# Mutating a minibinder against a Microbacterium DUF4352 domain-containing protein

Target sequence: MALALCVGLVACSAEATTDPSEGTKPAATSSASPDASPTVGTAPTPNAGSTDPDQPVVKVERAGQSEAPSVTADPADTDEPVEYGDDVSVRIDDVSFAAETSQGPGSFPGREYARLTLSIENGSSDPIDLGTSVLTVLDASGAAAVRVYAAEADTVDFAGALAPGDTATASYAFAIPADARDEVTVVVDFDGEHTSAVFRGGLD

Starting minibinder, 74 residues: SSEKVKRLVAELSKKLTDLIEEGRETKDEELINEKWEEIEQDHIAKSVKNGKFKLIGDKMMKAALNELDEIFAQ

Computed backbone of the complex, before any changes:
Amino acid sequence: MALALCVGLVACSAEATTDPSEGTKPAATSSASPDASPTVGTAPTPNAGSTDPDQPVVKVERAGQSEAPSVTADPADTDEPVEYGDDVSVRIDDVSFAAETSQGPGSFPGREYARLTLSIENGSSDPIDLGTSVLTVLDASGAAAVRVYAAEADTVDFAGALAPGDTATASYAFAIPADARDEVTVVVDFDGEHTSAVFRGGLD
Amino acid sequence: SSEKVKRLVAELSKKLTDLIEEGRETKDEELINEKWEEIEQDHIAKSVKNGKFKLIGDKMMKAALNELDEIFAQ
Repeated sequence: MALALCVGLVACSAEATTDPSEGTKPAATSSASPDASPTVGTAPTPNAGSTDPDQPVVKVERAGQSEAPSVTADPADTDEPVEYGDDVSVRIDDVSFAAETSQGPGSFPGREYARLTLSIENGSSDPIDLGTSVLTVLDASGAAAVRVYAAEADTVDFAGALAPGDTATASYAFAIPADARDEVTVVVDFDGEHTSAVFRGGLD
Repeated sequence: SSEKVKRLVAELSKKLTDLIEEGRETKDEELINEKWEEIEQDHIAKSVKNGKFKLIGDKMMKAALNELDEIFAQ
């Protein structure tokens, strides 16, 4: 059933969500960006269209949303919640570390990873559709960590509708060696109405 | 654009489909791991520039890995 995504995704693209700026327009938004950090890793640094150092990863373009997110929150330390003015909050509830042990394809025995458990509390009066949630982890150089997809990491993405008053929990795993854990940026893009929740700090 | 996301998804789908079929035919775990790593690195590189592709592609990667696990676990 692995191929169903290919067919279903093509059909779902009738949503007419256009990405007008890929490759041809990023320069139009480059004015006034003071980010001079050099790129040193092999993974590309996220920067396409983002001029806000507190929003280092460009948000998912979501169908039917034409405006920038209207609800904002400041970055938080990795051990503190990101709190929005509408009483939505995002928190990293737990971080555990392991190394992959599976011998099968797509597993890399000995590859160190961090497993993050997160929650989103919806204290607002509106439901939140979490079905387009995306997490990114950046190391100190700004390079994105590879996600661990192996079943042994036991991850569950944010999904579904989060009703007012409810809390959703999810878990994600990223390949982050021990020497890179002291300074990371975790970015949680969970919907179109909120800026991404940004955590900065260590994962230990 | 939506056309770029469709192209990226189609490219990833073909790579994963071909990898799964090669896994069935060869049962060569080391070969499949080398190719998986290449797909994984290409996916992350494209994902940082396109969150919609990341969303779709992460699910495809996870599903493909589950299928490969079944093929090699017997």

## The site

The starting binder met the target through helices 2 and 3. Binder Glu29, Asn33, Trp36 and Phe72 gathered around the target loop from Gly104 to Phe108, while binder Met61, Lys62 and Leu65 surrounded target Tyr149. Salt bridges joined binder Glu40 to target Arg111 and binder Asp58 to target Arg147.

Every structure and binding outcome here was computed rather than measured. Each step mutated the incumbent, the best design so far, and mutations were carried forward only when the variant ranked higher.

## Step 1: H43W+M61V

The H43W+M61V variant underperformed the starting design in predicted binding. On helix 2, Trp43 only grazed target Tyr149, as histidine had. On helix 3, Val61 kept methionine's contact with that ring, but the pose shifted and binder Leu65 lost target Gly106 and Ala150. Neither mutation could be blamed separately.

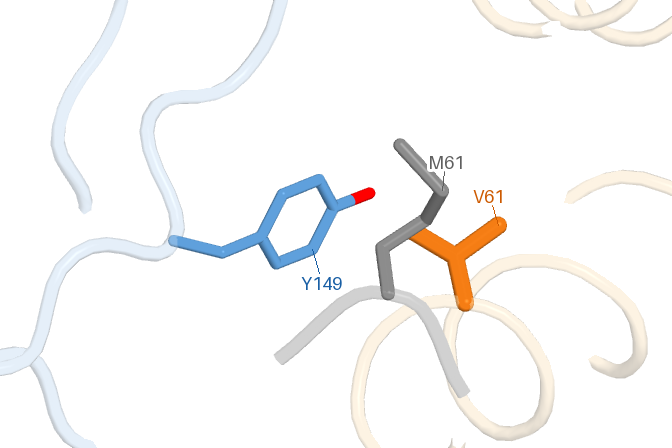
M61V beside target Tyr149, with the old side chain gray, the new one orange and the target blue. Each close-up shows one of several predicted models, with close polar atoms joined by dashes; a bond that most other predictions lack is treated as absent in the text.

## Step 2: K49N

With K49N, modelled binding appeared enhanced, and this variant became the incumbent. Lys49, on helix 2, had made no stable target contact, whereas asparagine rested against target Val58. Binder Val48 also reached target Ala144. A shorter, neutral side chain may have settled more easily beside this nonpolar surface.

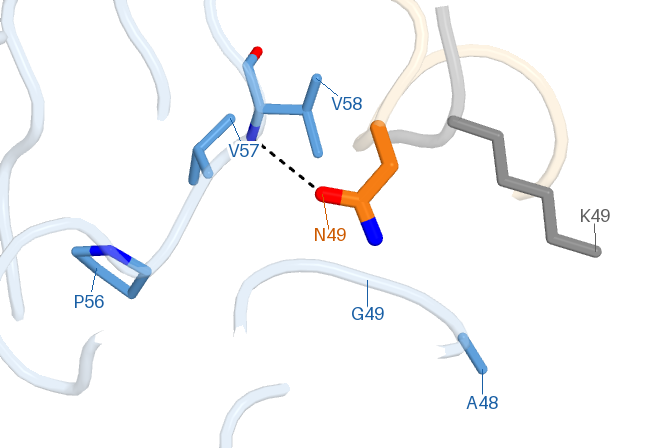
K49N with target Ala48, Gly49, Pro56, Val57 and Val58.

## Step 3: K62R

Set against the incumbent, K62R was inferior in predicted binding. This helix 3 residue gained a salt bridge to target Asp157, but gave up lysine's packing against target Tyr149 and remained near the positive charge of target Arg147. The new ion pair apparently did not repay the lost packing.

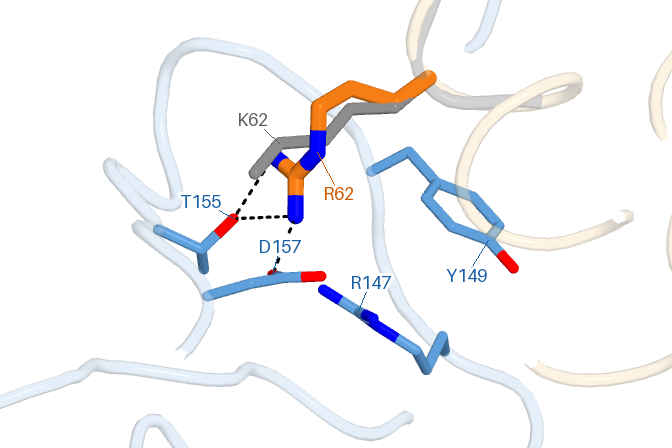
K62R with target Arg147, Tyr149, Thr155 and Asp157, the old binder overlaid on the new pose.

## Step 4: K52Q

The K52Q variant fell short of the incumbent in computed binding. Lysine and glutamine at this helix 3 position both only brushed target Val60 and Glu61. Removing a positive charge near that glutamate may have mattered, and the pose moved, but the contacts offered no clear explanation.

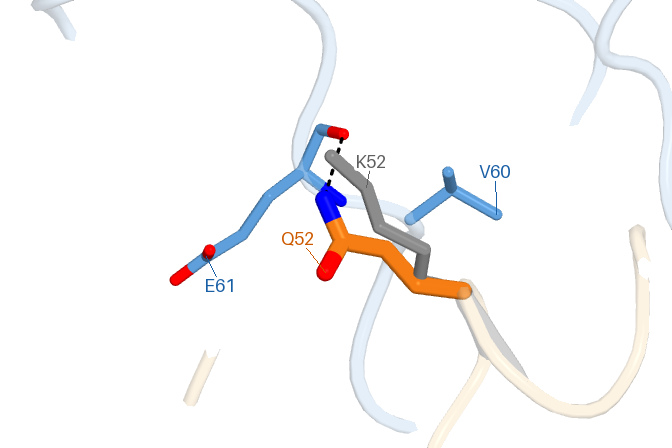
K52Q near target Val60 and Glu61, the old binder overlaid on the new pose.

## Step 5: W36Y+V48I+L55F

In the presence of W36Y+V48I+L55F, predicted binding appeared greatly diminished. On helix 2, Tyr36 retained target Gly106 and Phe108, while residue 48 moved from target Ala144 to Asn47. On helix 3, Phe55 added target Gly131. However, binder Asp58 lost its salt bridge to target Arg147 and its hydrogen bond to target Tyr149, a plausible cost of the combined change.

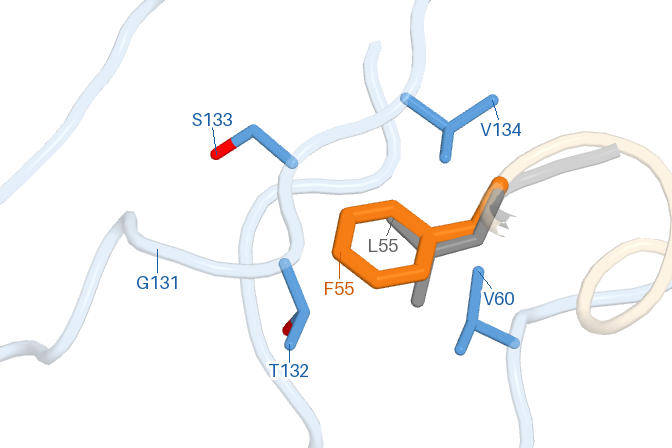
L55F with target Val60 and Gly131 to Val134, the old binder overlaid on the new pose.

## Step 6: I44W

Compared with the incumbent, I44W was indistinguishable in modelled binding and was not kept. Isoleucine on helix 2 had touched target Ala144, and the larger tryptophan reached target Val146, Arg147 and Phe174. Binder Ile32 and Leu65 lost contacts meanwhile, so gains and losses may have cancelled.

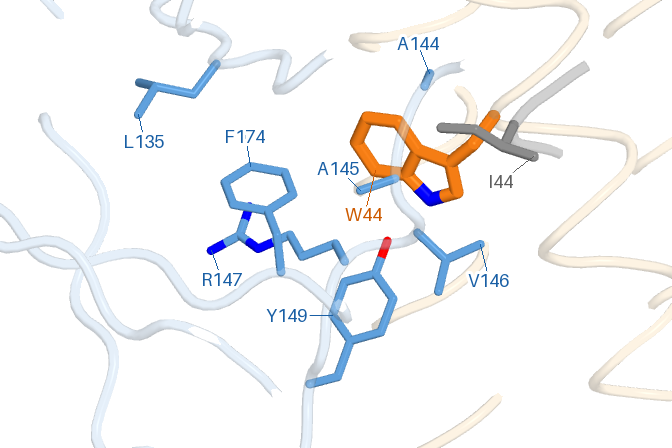
I44W among target Ala144, Val146, Arg147 and Phe174.

## Step 7: F72I

The F72I variant underperformed the incumbent in predicted binding. Both side chains met target Pro105 from helix 3, but aromatic rings stack well against proline, and isoleucine probably made a poorer substitute. In the altered pose, binder Ile32 left that proline and binder Met61 left target Tyr149.

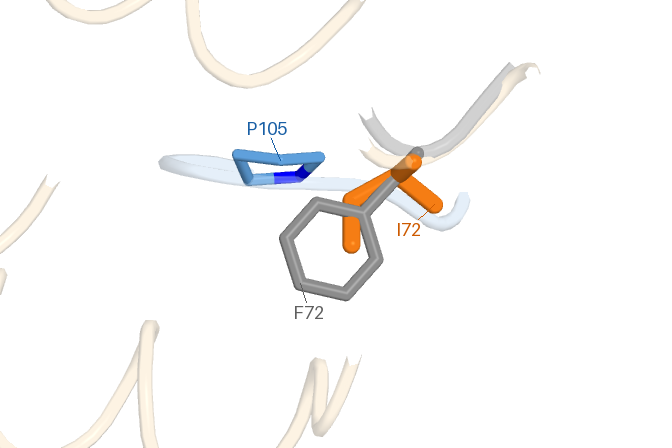
F72I against target Pro105, the old binder overlaid on the new pose.

## Step 8: W36S

With W36S, computed binding appeared sharply diminished. The tryptophan on helix 2 had lain against target Gly106 and Phe108, which serine scarcely reached. Because this mutation came alone, it suggested that covering this part of the loop required a broad, largely nonpolar side chain.

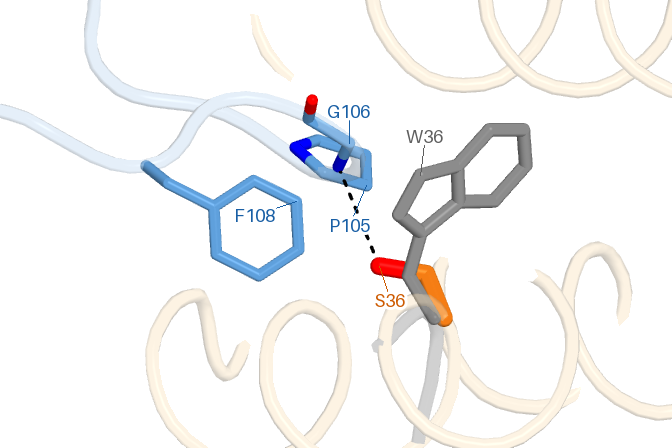
W36S with target Pro105, Gly106 and Phe108, the old binder overlaid on the new pose.

## Step 9: Q41F+N49E+L68F

Against the incumbent, Q41F+N49E+L68F was far inferior in predicted binding. On helix 2, Phe41 found no lasting partner, and Glu49 only skimmed target Val58, where asparagine had nestled. On helix 3, Phe68 kept leucine's contact with target Pro105. Binder Asp58 lost its hold on target Tyr149. A charge at binder position 49 may again have been unhelpful, though this step did not isolate it.

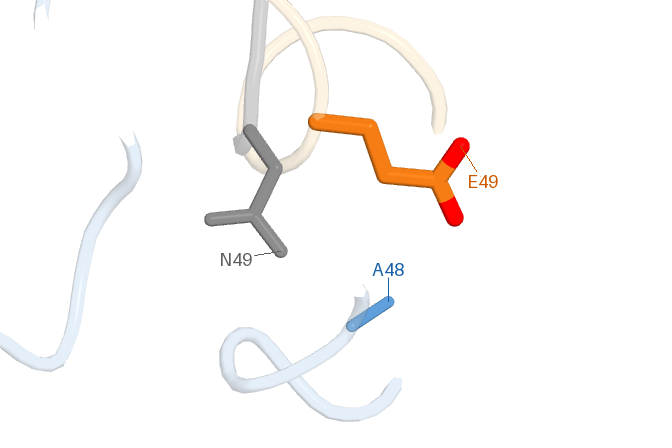
N49E near target Ala48, the old binder overlaid on the new pose.

## Step 10: E40I+Q41I+I44F

The E40I+Q41I+I44F variant trailed the incumbent by a wide margin in modelled binding. Along helix 2, Ile40 and Phe44 both contacted target Val146 and Tyr149, while residue 41 stayed peripheral. Isoleucine could not replace the salt bridge from binder Glu40 to target Arg111. That loss was a likely contributor, since an aromatic residue had been tolerated at binder position 44.

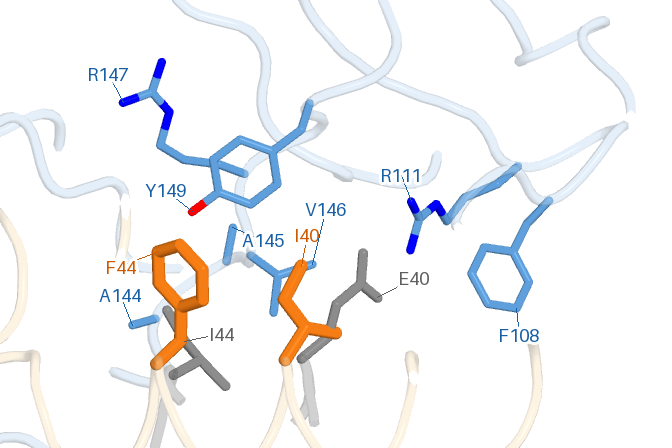
E40I and I44F with target Arg111, Val146, Arg147 and Tyr149.

## Step 11: E29D+G51W

In the presence of E29D+G51W, predicted binding appeared greatly diminished. The variant could not be placed reliably, so its contacts were unknown. Glu29 on helix 2 had touched target Gly104 and Pro105, and Gly51 on helix 3 had sat near target Val60 and Val134. Tryptophan may have been too bulky there, although shortening the glutamate could also have contributed.

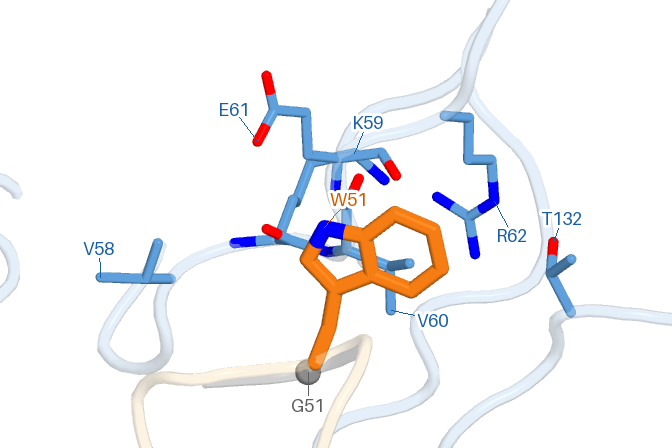
G51W near target Val58 to Arg62 and Thr132, the variant overlaid on the earlier pose.

## Step 12: E29Y+V48F+M61W

Set beside the incumbent, E29Y+V48F+M61W was far inferior in computed binding. On helix 2, Tyr29 gained a hydrogen bond to target Gln103, and Phe48 exchanged target Ala144 for Val57 and Leu138. On helix 3, Trp61 stayed against target Tyr149. Each ring found a partner, so these contacts did not explain the decline, though the added bulk may have forced a poorer pose.

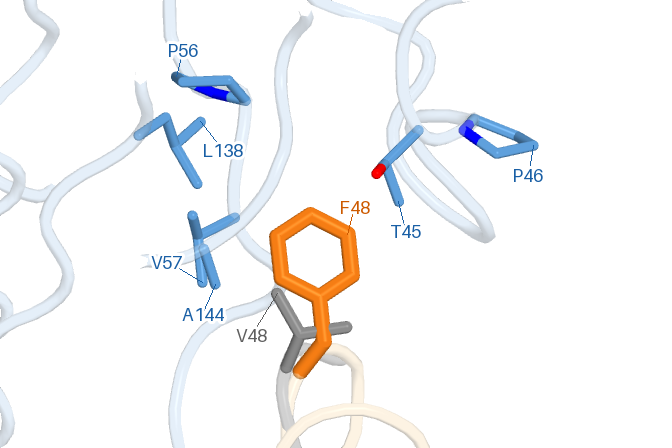
V48F with target Val57, Leu138 and Ala144, the old binder overlaid on the new pose.

## Step 13: I44A+L65H+N66T

The I44A+L65H+N66T variant outperformed the incumbent in predicted binding and replaced it. On helix 3, His65 preserved leucine's contacts with target Gly106 and Tyr149 and added a hydrogen bond to that glycine's backbone, while residue 66 remained off the interface. On helix 2, Ala44 touched target Val146 as well as Ala144.

Binder Val48 and Lys54 also gained hydrogen bonds to the backbones of target Val58 and Leu135, respectively. The small alanine may have allowed closer seating while histidine added a polar anchor, but the credit belonged to the group.

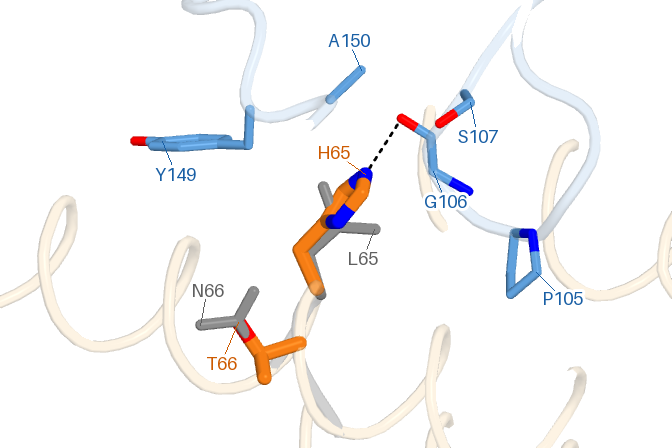
L65H and N66T with target Pro105, Gly106, Tyr149 and Ala150, the old binder overlaid on the new pose.

## Step 14: S1E+D58S

With S1E+D58S, modelled binding appeared much diminished. Asp58 on helix 3 had formed a salt bridge with target Arg147 and a backbone hydrogen bond with target Tyr149, and serine kept neither. The binder's first residue merely lost a glancing contact with target Glu22, which made D58S the more probable cause.

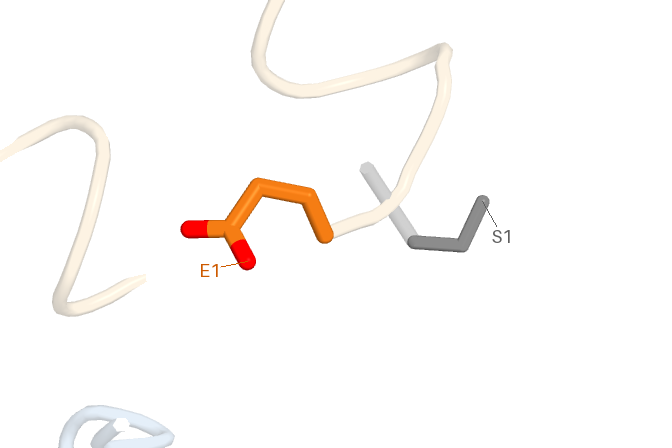
S1E with no target residue close enough to draw, the old binder overlaid on the new pose.

## Step 15: E29L+K62I

Compared with the incumbent, E29L+K62I was superior in predicted binding and was carried forward. On helix 2, Leu29 gave up a hydrogen bond to the backbone of target Gly104 but lay against both Gly104 and Pro105. On helix 3, Ile62 maintained lysine's contact with target Tyr149, which binder Trp36 now also reached. Nonpolar side chains plausibly covered these surfaces without the cost of burying a charge, though neither mutation was tested alone.

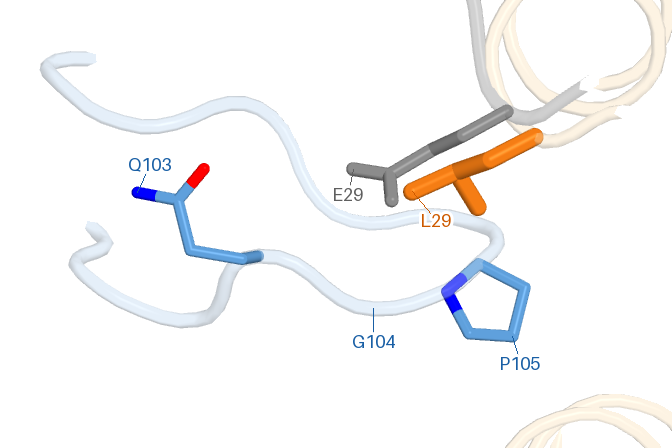
E29L beside target Gln103, Gly104 and Pro105.

## Step 16: K54E+A64V

The K54E+A64V variant paralleled the incumbent in computed binding and was not retained. On helix 3, Glu54 stayed against target Val134 and traded lysine's hydrogen bond to the backbone of target Leu135 for one to Thr136, apparently an even exchange. Binder residue 64 made no stable target contact before or after.

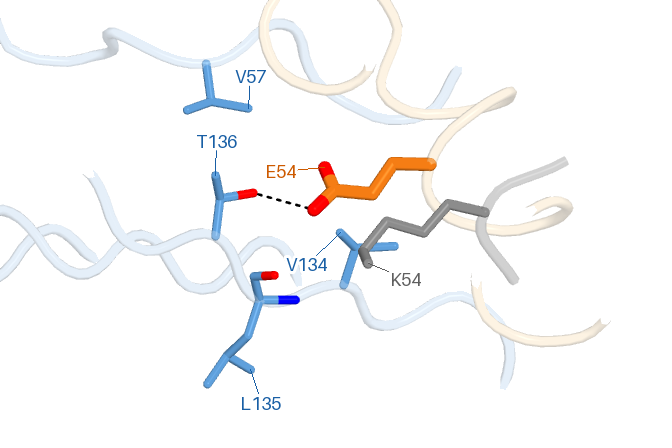
K54E with target Val57, Val134, Leu135 and Thr136.

## The best design

The step 15 variant ranked highest, with predicted binding far better than that of the starting design. It carried E29L+I44A+K49N+K62I+L65H+N66T.

Its sequence: SSEKVKRLVAELSKKLTDLIEEGRETKDLELINEKWEEIEQDHAAKSVNNGKFKLIGDKMMIAAHTELDEIFAQ

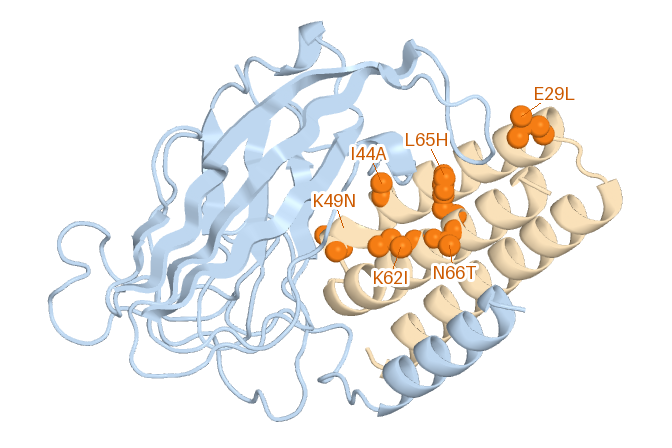
The whole complex, with the target pale blue, the binder pale orange and side chains that differ from the start as orange spheres.

## What this target wants from a binder

The predictions favored close coverage of the target loop from Gly104 to Phe108. Single mutations supported large aromatic residues at binder positions 36 and 72, with tryptophan far ahead of serine and phenylalanine ahead of isoleucine. Binder Asn33 and His65 supplied hydrogen bonds to the loop's backbone. The best design also placed nonpolar Leu29 against that loop, and Met61 and Ile62 against target Tyr149, although the evidence for these side chains and for His65 came from combined mutations.

Acidic residues at binder positions 40 and 58, facing target Arg111 and Arg147, also appeared favored: variants seen to lose either salt bridge ranked far lower, always with other mutations present. Neutral asparagine was preferred to lysine at binder position 49, while position 44 accommodated both small and large side chains.

The predictions argued against shrinking the aromatic anchors, removing those acids, or placing arginine at binder position 62 or glutamine at 52. They also disfavored introducing several bulky residues at once, even when each found a surface to touch.